# Fitting a minibinder to the glycine cleavage system H protein

The surface covered by the binder, on a bacterial glycine cleavage system H protein, consisted mostly of β-strands with a few loop residues. It mixed acidic side chains with small hydrophobic ones and a phenylalanine. The 91-residue minibinder met it with side chains from its own strands.

Target sequence: MSQTRFTEDHEWIKTEGDGPATVGITPYAAEQLGDVVFVELPEVGKSFKKGDEIAVVESVKAASEIYAPVSGKVVEVNGALEDAPGKVNEDAHGAGWFFKLEVADASELDALMDEAAYQKHVD

Starting binder sequence: QVSFTVGNKTVLLRALRSKKGIKSMTIFLLDENGGVLRWHRAKIDNPEDKTAEDVYDEVLEKAKKEPIYKEIAANPEMLENMLKKLRKLAQ

Backbone model:
């Protein structure tokens, strides 16, 4: 079963069954940033607690910290963003993904916003 | 963030701040239409241990190795203004 949840800081996290969860930023966040020039991704193998600073996104318009939406261990990063950070703007939920987490505490996902709540948050 | 224009080019400086201090400084060199000619991001190692002078020195040390610095330094007015504003942002 696929499920996408959202943070107040415009991160999305998508789970598909028992596999690792995928994390990125929303199209809204990408639009607010403008053309992304740089993404600093976390180290594969490192563990983070929910709310820890885990990545950085920078554009001419702004720079933002990305926070871990749930506690977990980084198992993969999107290396394509090193050469093509604009994929964040072009396909924020797809090719613009940032990293994958092995989720440590699945209950933390339940505290996050669903799409309807997130849409109300950004309105 | 701060910016200034010399001739038809604009220098934009930005500090990314956290509760542990300044995490990075970014320098953009923009053309007259706002397009990015060059940029450089200087990550600050162990920001919680750094004074304003430490941050300034680290940013300058890292930037001096980059093409953006050579281009800015070719224009003394641009370099002087950048160094002044960079020092202010580091505080």

The structures were computed rather than measured, and every effect on binding reflects how a structure prediction model rated the interface. Each variant was made from, and compared with, the best design so far, called the working design.

## 1. Arg14Tyr

Arg14Tyr ranked worse than the starting design. From the binder's second strand, the arginine had formed a salt bridge with target Glu58, hydrogen-bonded to the backbone of Ser59, Val60 and Lys61, and touched Ala62. The tyrosine variant could not be placed reliably. A rigid ring probably could not follow that backbone as a flexible polar side chain could.

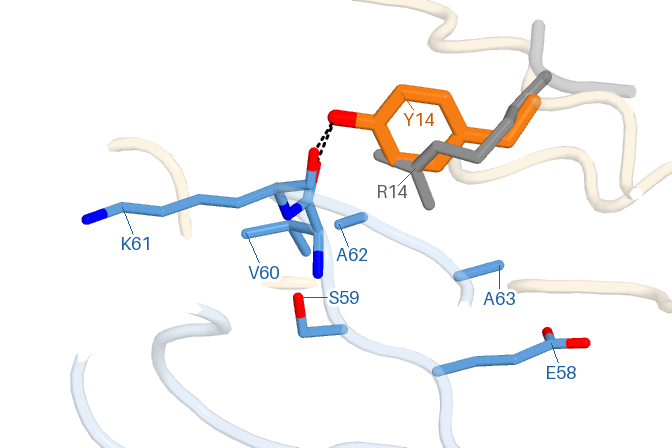
Arg14Tyr beside target Glu58 through Ala63, with the old side chain gray, the new one orange and target residues blue. Each close-up shows one of several predicted models, with close polar atoms joined by dashes; a bond that most other predictions lack is treated as absent in the text.

## 2. Thr26Glu

The prediction put Thr26Glu far behind. The threonine, on the binder's third strand, had rested against target Glu58 and hydrogen-bonded to it. With glutamate there, the binding arrangement became uncertain, plausibly because a small hydrogen-bond donor had given way to a longer, repelling acid.

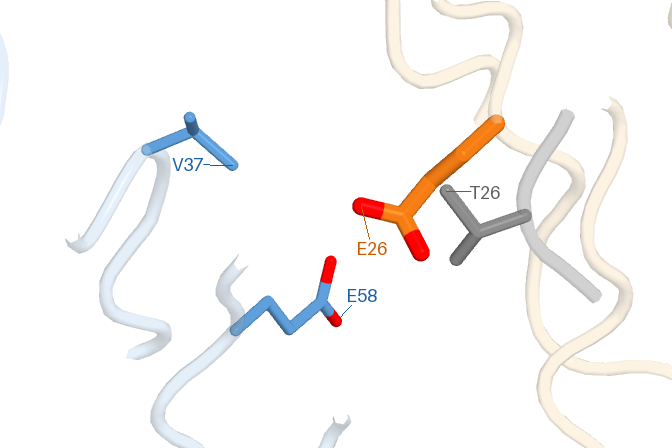
Thr26Glu with target Val37 and Glu58.

## 3. Arg41Asp

Arg41Asp also ranked far worse. On the binder's fourth strand, arginine had lain against target Phe38 while forming salt bridges with Glu40 and Glu58. No dependable complex emerged with aspartate, which was likely too short to cover the ring and brought a negative charge toward the acids.

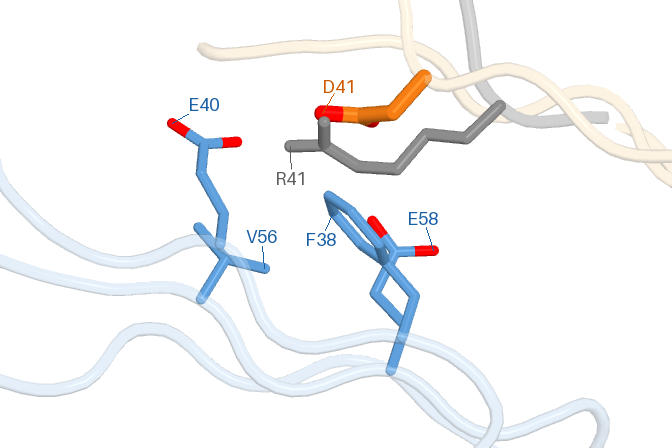
Arg41Asp near target Phe38, Glu40 and Glu58.

## 4. Leu16Arg

With Leu16Arg, the binder came out behind. The second-strand leucine had packed against target Val56, and the model found no convincing fit for its replacement. Despite the acids nearby, this spot seemed to suit a compact hydrocarbon better than a long, charged side chain.

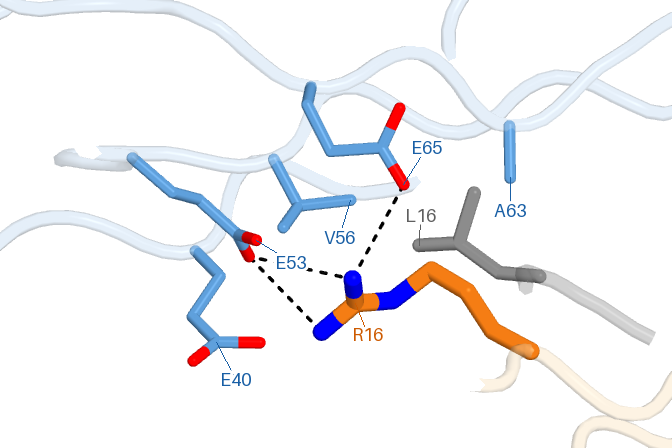
Leu16Arg near target Val56, Glu53 and Glu65.

## 5. Phe28Ala and Lys43Leu

Together, Phe28Ala and Lys43Leu ranked worse. The binder's third-strand phenylalanine had covered target Val37, Ser59 and Val60, and its fourth-strand lysine had paired with target Glu40. The variant lacked both the ring and the charge, and its placement was unreliable. Either loss could have been responsible.

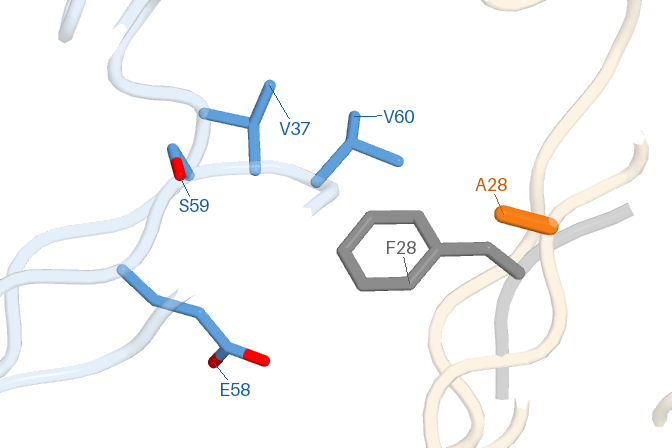
Phe28Ala with target Val37, Ser59 and Val60.

## 6. Lys23Gly and Leu30Asp

The combination of Lys23Gly and Leu30Asp fell far behind in the prediction. On the binder's third strand, lysine had formed salt bridges with target Glu53 and Glu65, while leucine had touched target Val60. No clear binding mode remained. Removing the positive charge and putting an acid beside a valine were both plausible, but inseparable, causes.

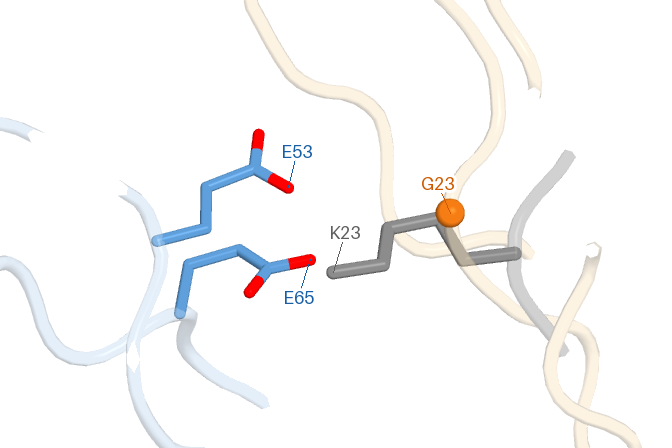
Lys23Gly with target Glu53 and Glu65.

## 7. Phe28Tyr

Phe28Tyr ranked worse. It added only a hydroxyl to the ring that had packed on target Val37, Ser59 and Val60, yet the complex could no longer be modelled with confidence. The site may have lacked room or a hydrogen-bond partner for that group.

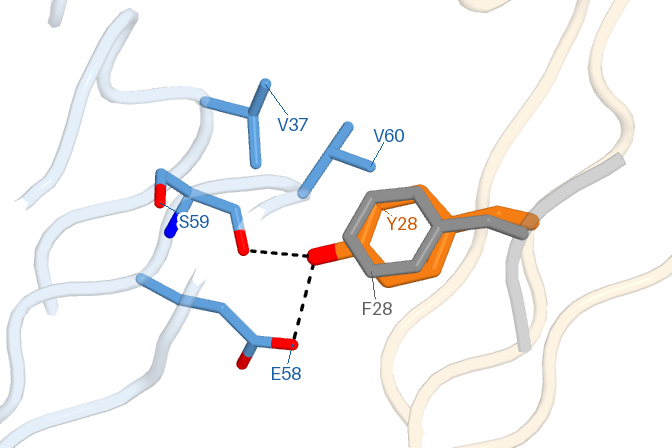
Phe28Tyr with target Val37, Ser59 and Val60.

## 8. Trp39Phe

Trp39Phe came out ahead and entered the working design. On the binder's fourth strand, both the old and the new ring packed against target Val37 and Phe38, so the contacts did not explain the gain. They did suggest that a smaller aromatic group was enough for this hydrophobic patch.

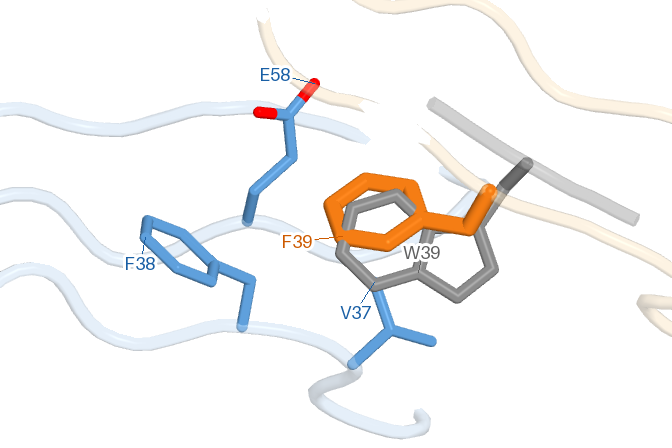
Trp39Phe with target Val37 and Phe38.

## 9. Val36Leu

Val36Leu ranked better and was kept alongside Phe39. In a binder loop, valine had only grazed target Val60, whereas leucine packed against both Val37 and Val60. Binder Phe28 meanwhile exchanged its contact with target Val37 for one with Glu58. The extra reach of leucine probably filled out the hydrophobic contact.

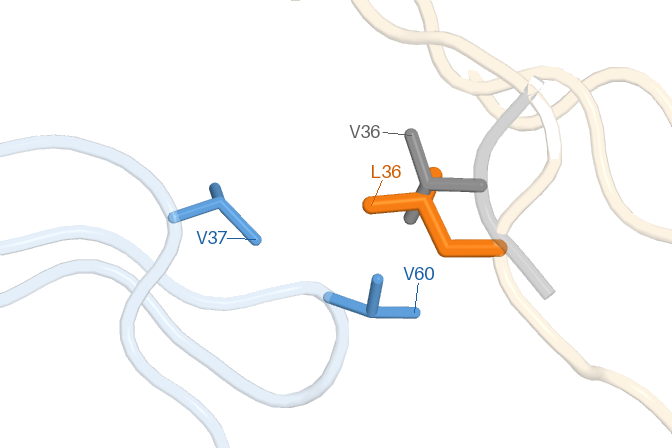
Val36Leu with target Val37 and Val60.

## 10. Lys23Asp

The variant carrying Lys23Asp ranked below the working design. The lysine's salt bridges to target Glu53 and Glu65 disappeared, and the aspartate sat close to the like charge of Glu53. Binder Arg14 also lost its hydrogen bond to the backbone of target Lys61. Turning attraction into repulsion was the likeliest explanation.

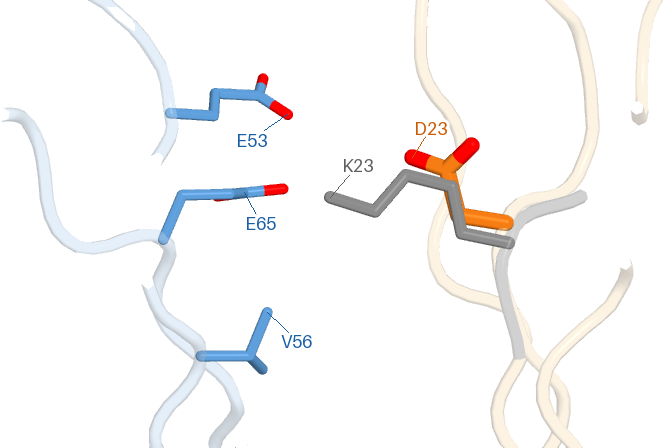
Lys23Asp near target Glu53 and Glu65.

## 11. Lys23Arg and Phe28Glu

Paired, Lys23Arg and Phe28Glu ranked far worse, leaving no trustworthy model of the complex. Arginine preserved the positive charge that had faced target Glu53 and Glu65, but glutamate replaced a ring that had packed on target Glu58, Ser59 and Val60. The new acid was the stronger chemical suspect, although this variant could not apportion the loss.

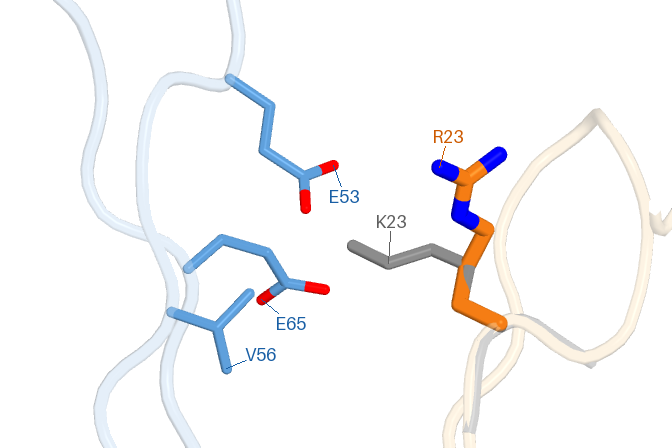
Lys23Arg near target Glu53 and Glu65, with the variant overlaid on the earlier design's pose.

## 12. Leu30Glu

Leu30Glu came out far behind. The leucine had packed on target Val60, and with glutamate the binder's position became uncertain. Shielding a carboxylate from water against a valine is costly, which may also have contributed to the result with Leu30Asp.

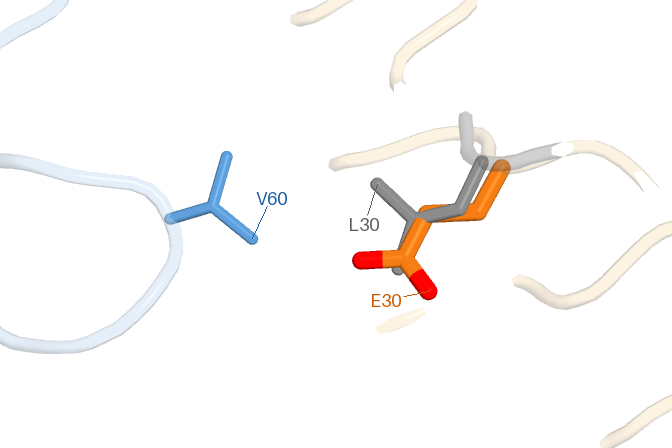
Leu30Glu beside target Val60.

## 13. Thr5Ser and Leu36Val

Thr5Ser with Leu36Val ranked worse. Neither threonine nor serine on the binder's first strand made a lasting target contact. In the loop, valine merely brushed target Val37 and Val60 where leucine had packed, and binder Phe28 regained Val37. This mirrored variant 9 and pointed to the shorter loop side chain, though an effect of Thr5Ser was not excluded.

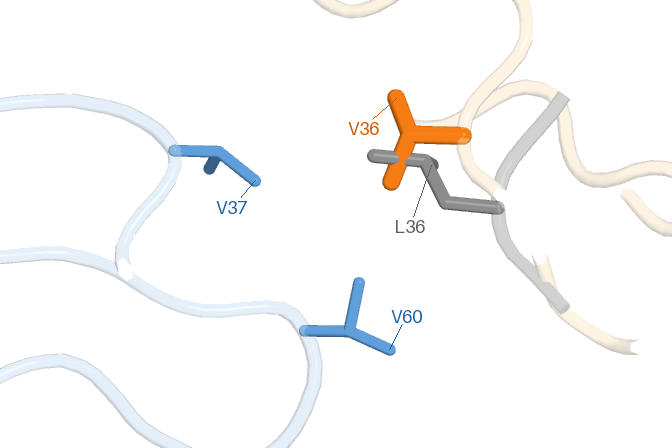
Leu36Val with target Val37 and Val60.

## 14. Leu30Arg and Arg41Ile

The prediction placed Leu30Arg with Arg41Ile far behind, and no settled pose emerged. One change put a charge where leucine had met target Val60. The other removed the arginine that had covered target Phe38 and paired with Glu40 and Glu58. Either mismatch might have sufficed.

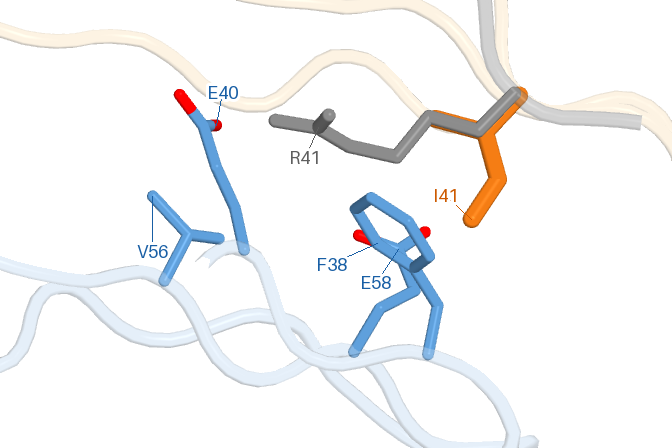
Arg41Ile near target Phe38, Glu40 and Glu58.

## 15. Arg14Gln and Glu66Ala

Arg14Gln with Glu66Ala ranked better, and both were carried forward. Glutamine replaced the salt bridge to target Glu58 with a hydrogen bond. It bonded to the target backbone at Ser59 and Ala62, whereas arginine had used Ser59 through Lys61, and it packed on Ala62 and Ala63. Binder Gln1 gained a hydrogen bond to the backbone of target Val60, and binder Leu16 reached target Ala63 and Ser64.

An amide both donates and accepts hydrogen bonds, which may have suited this exposed backbone. Binder position 66, in a loop, had no persistent target contact before or after, but neither change was tested alone, so the credit remained with the pair.

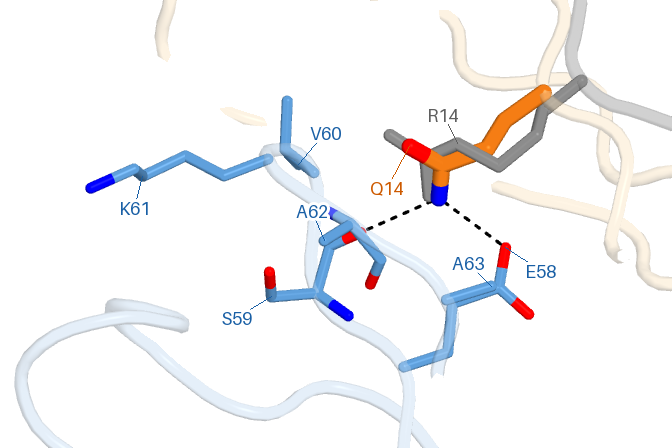
Arg14Gln beside target Glu58 through Ala63.

## 16. Lys23Arg

On its own, Lys23Arg came out behind. Arginine kept the salt bridges to target Glu53 and Glu65 and added one to Glu40, but lost the lysine's packing against Glu65. The contacts did not clearly account for the result, although close fit may have mattered as well as charge.

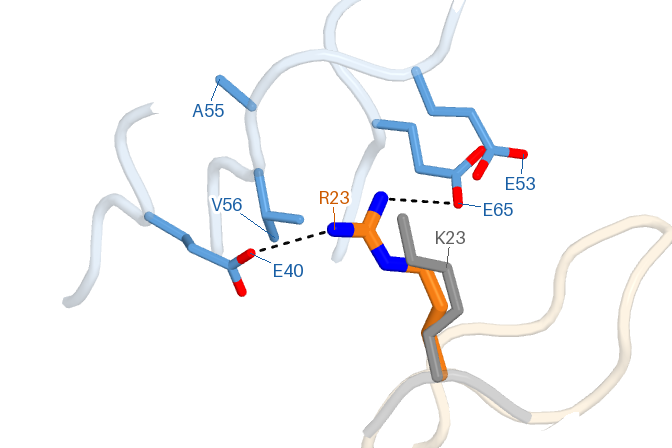
Lys23Arg near target Glu40, Glu53 and Glu65.

## The resulting design

The best design overall was variant 15, which carried Arg14Gln, Val36Leu, Trp39Phe and Glu66Ala. It ranked far better than the start, and its interface was predicted with confidence.

Final binder sequence: QVSFTVGNKTVLLQALRSKKGIKSMTIFLLDENGGLLRFHRAKIDNPEDKTAEDVYDEVLEKAKKAPIYKEIAANPEMLENMLKKLRKLAQ

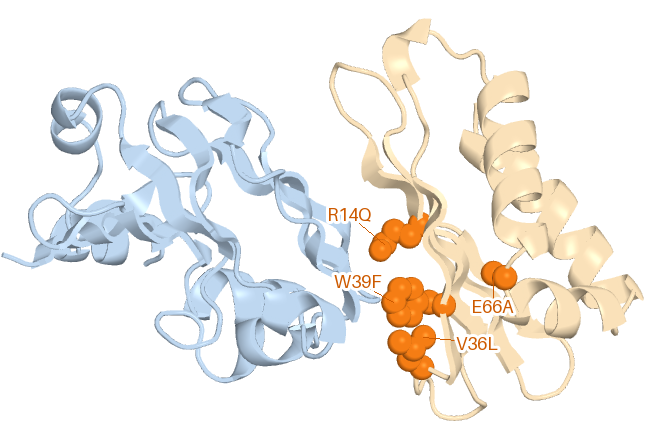
The final complex, with the target pale blue, the binder pale orange and side chains that differ from the start shown as orange spheres.

## What the target wanted from a binder

The predictions favored nonpolar side chains over target Val37, Phe38 and Val60, supplied by binder Phe28, Leu30, Leu36 and Phe39, and they favored binder Leu16 against target Val56. Size mattered too: leucine outranked valine at position 36, while phenylalanine outranked tryptophan at 39 and tyrosine at 28.

For the target's acids, the predictions favored binder Lys23 at Glu53 and Glu65, Arg41 at Glu40 and Glu58, and the small hydroxyl-bearing Thr26 at Glu58. Binder Lys43 also paired with target Glu40, though it was never changed alone. At position 14, a flexible hydrogen-bonding side chain suited the target backbone from Ser59 to Ala62, and the best design used uncharged glutamine.

The predictions argued against acids at binder positions 23, 26, 30 and 41, tyrosine at 14, and arginine at 16 or 23. Even on this acidic surface, they favored positive charge only where the side chain also fitted its surroundings.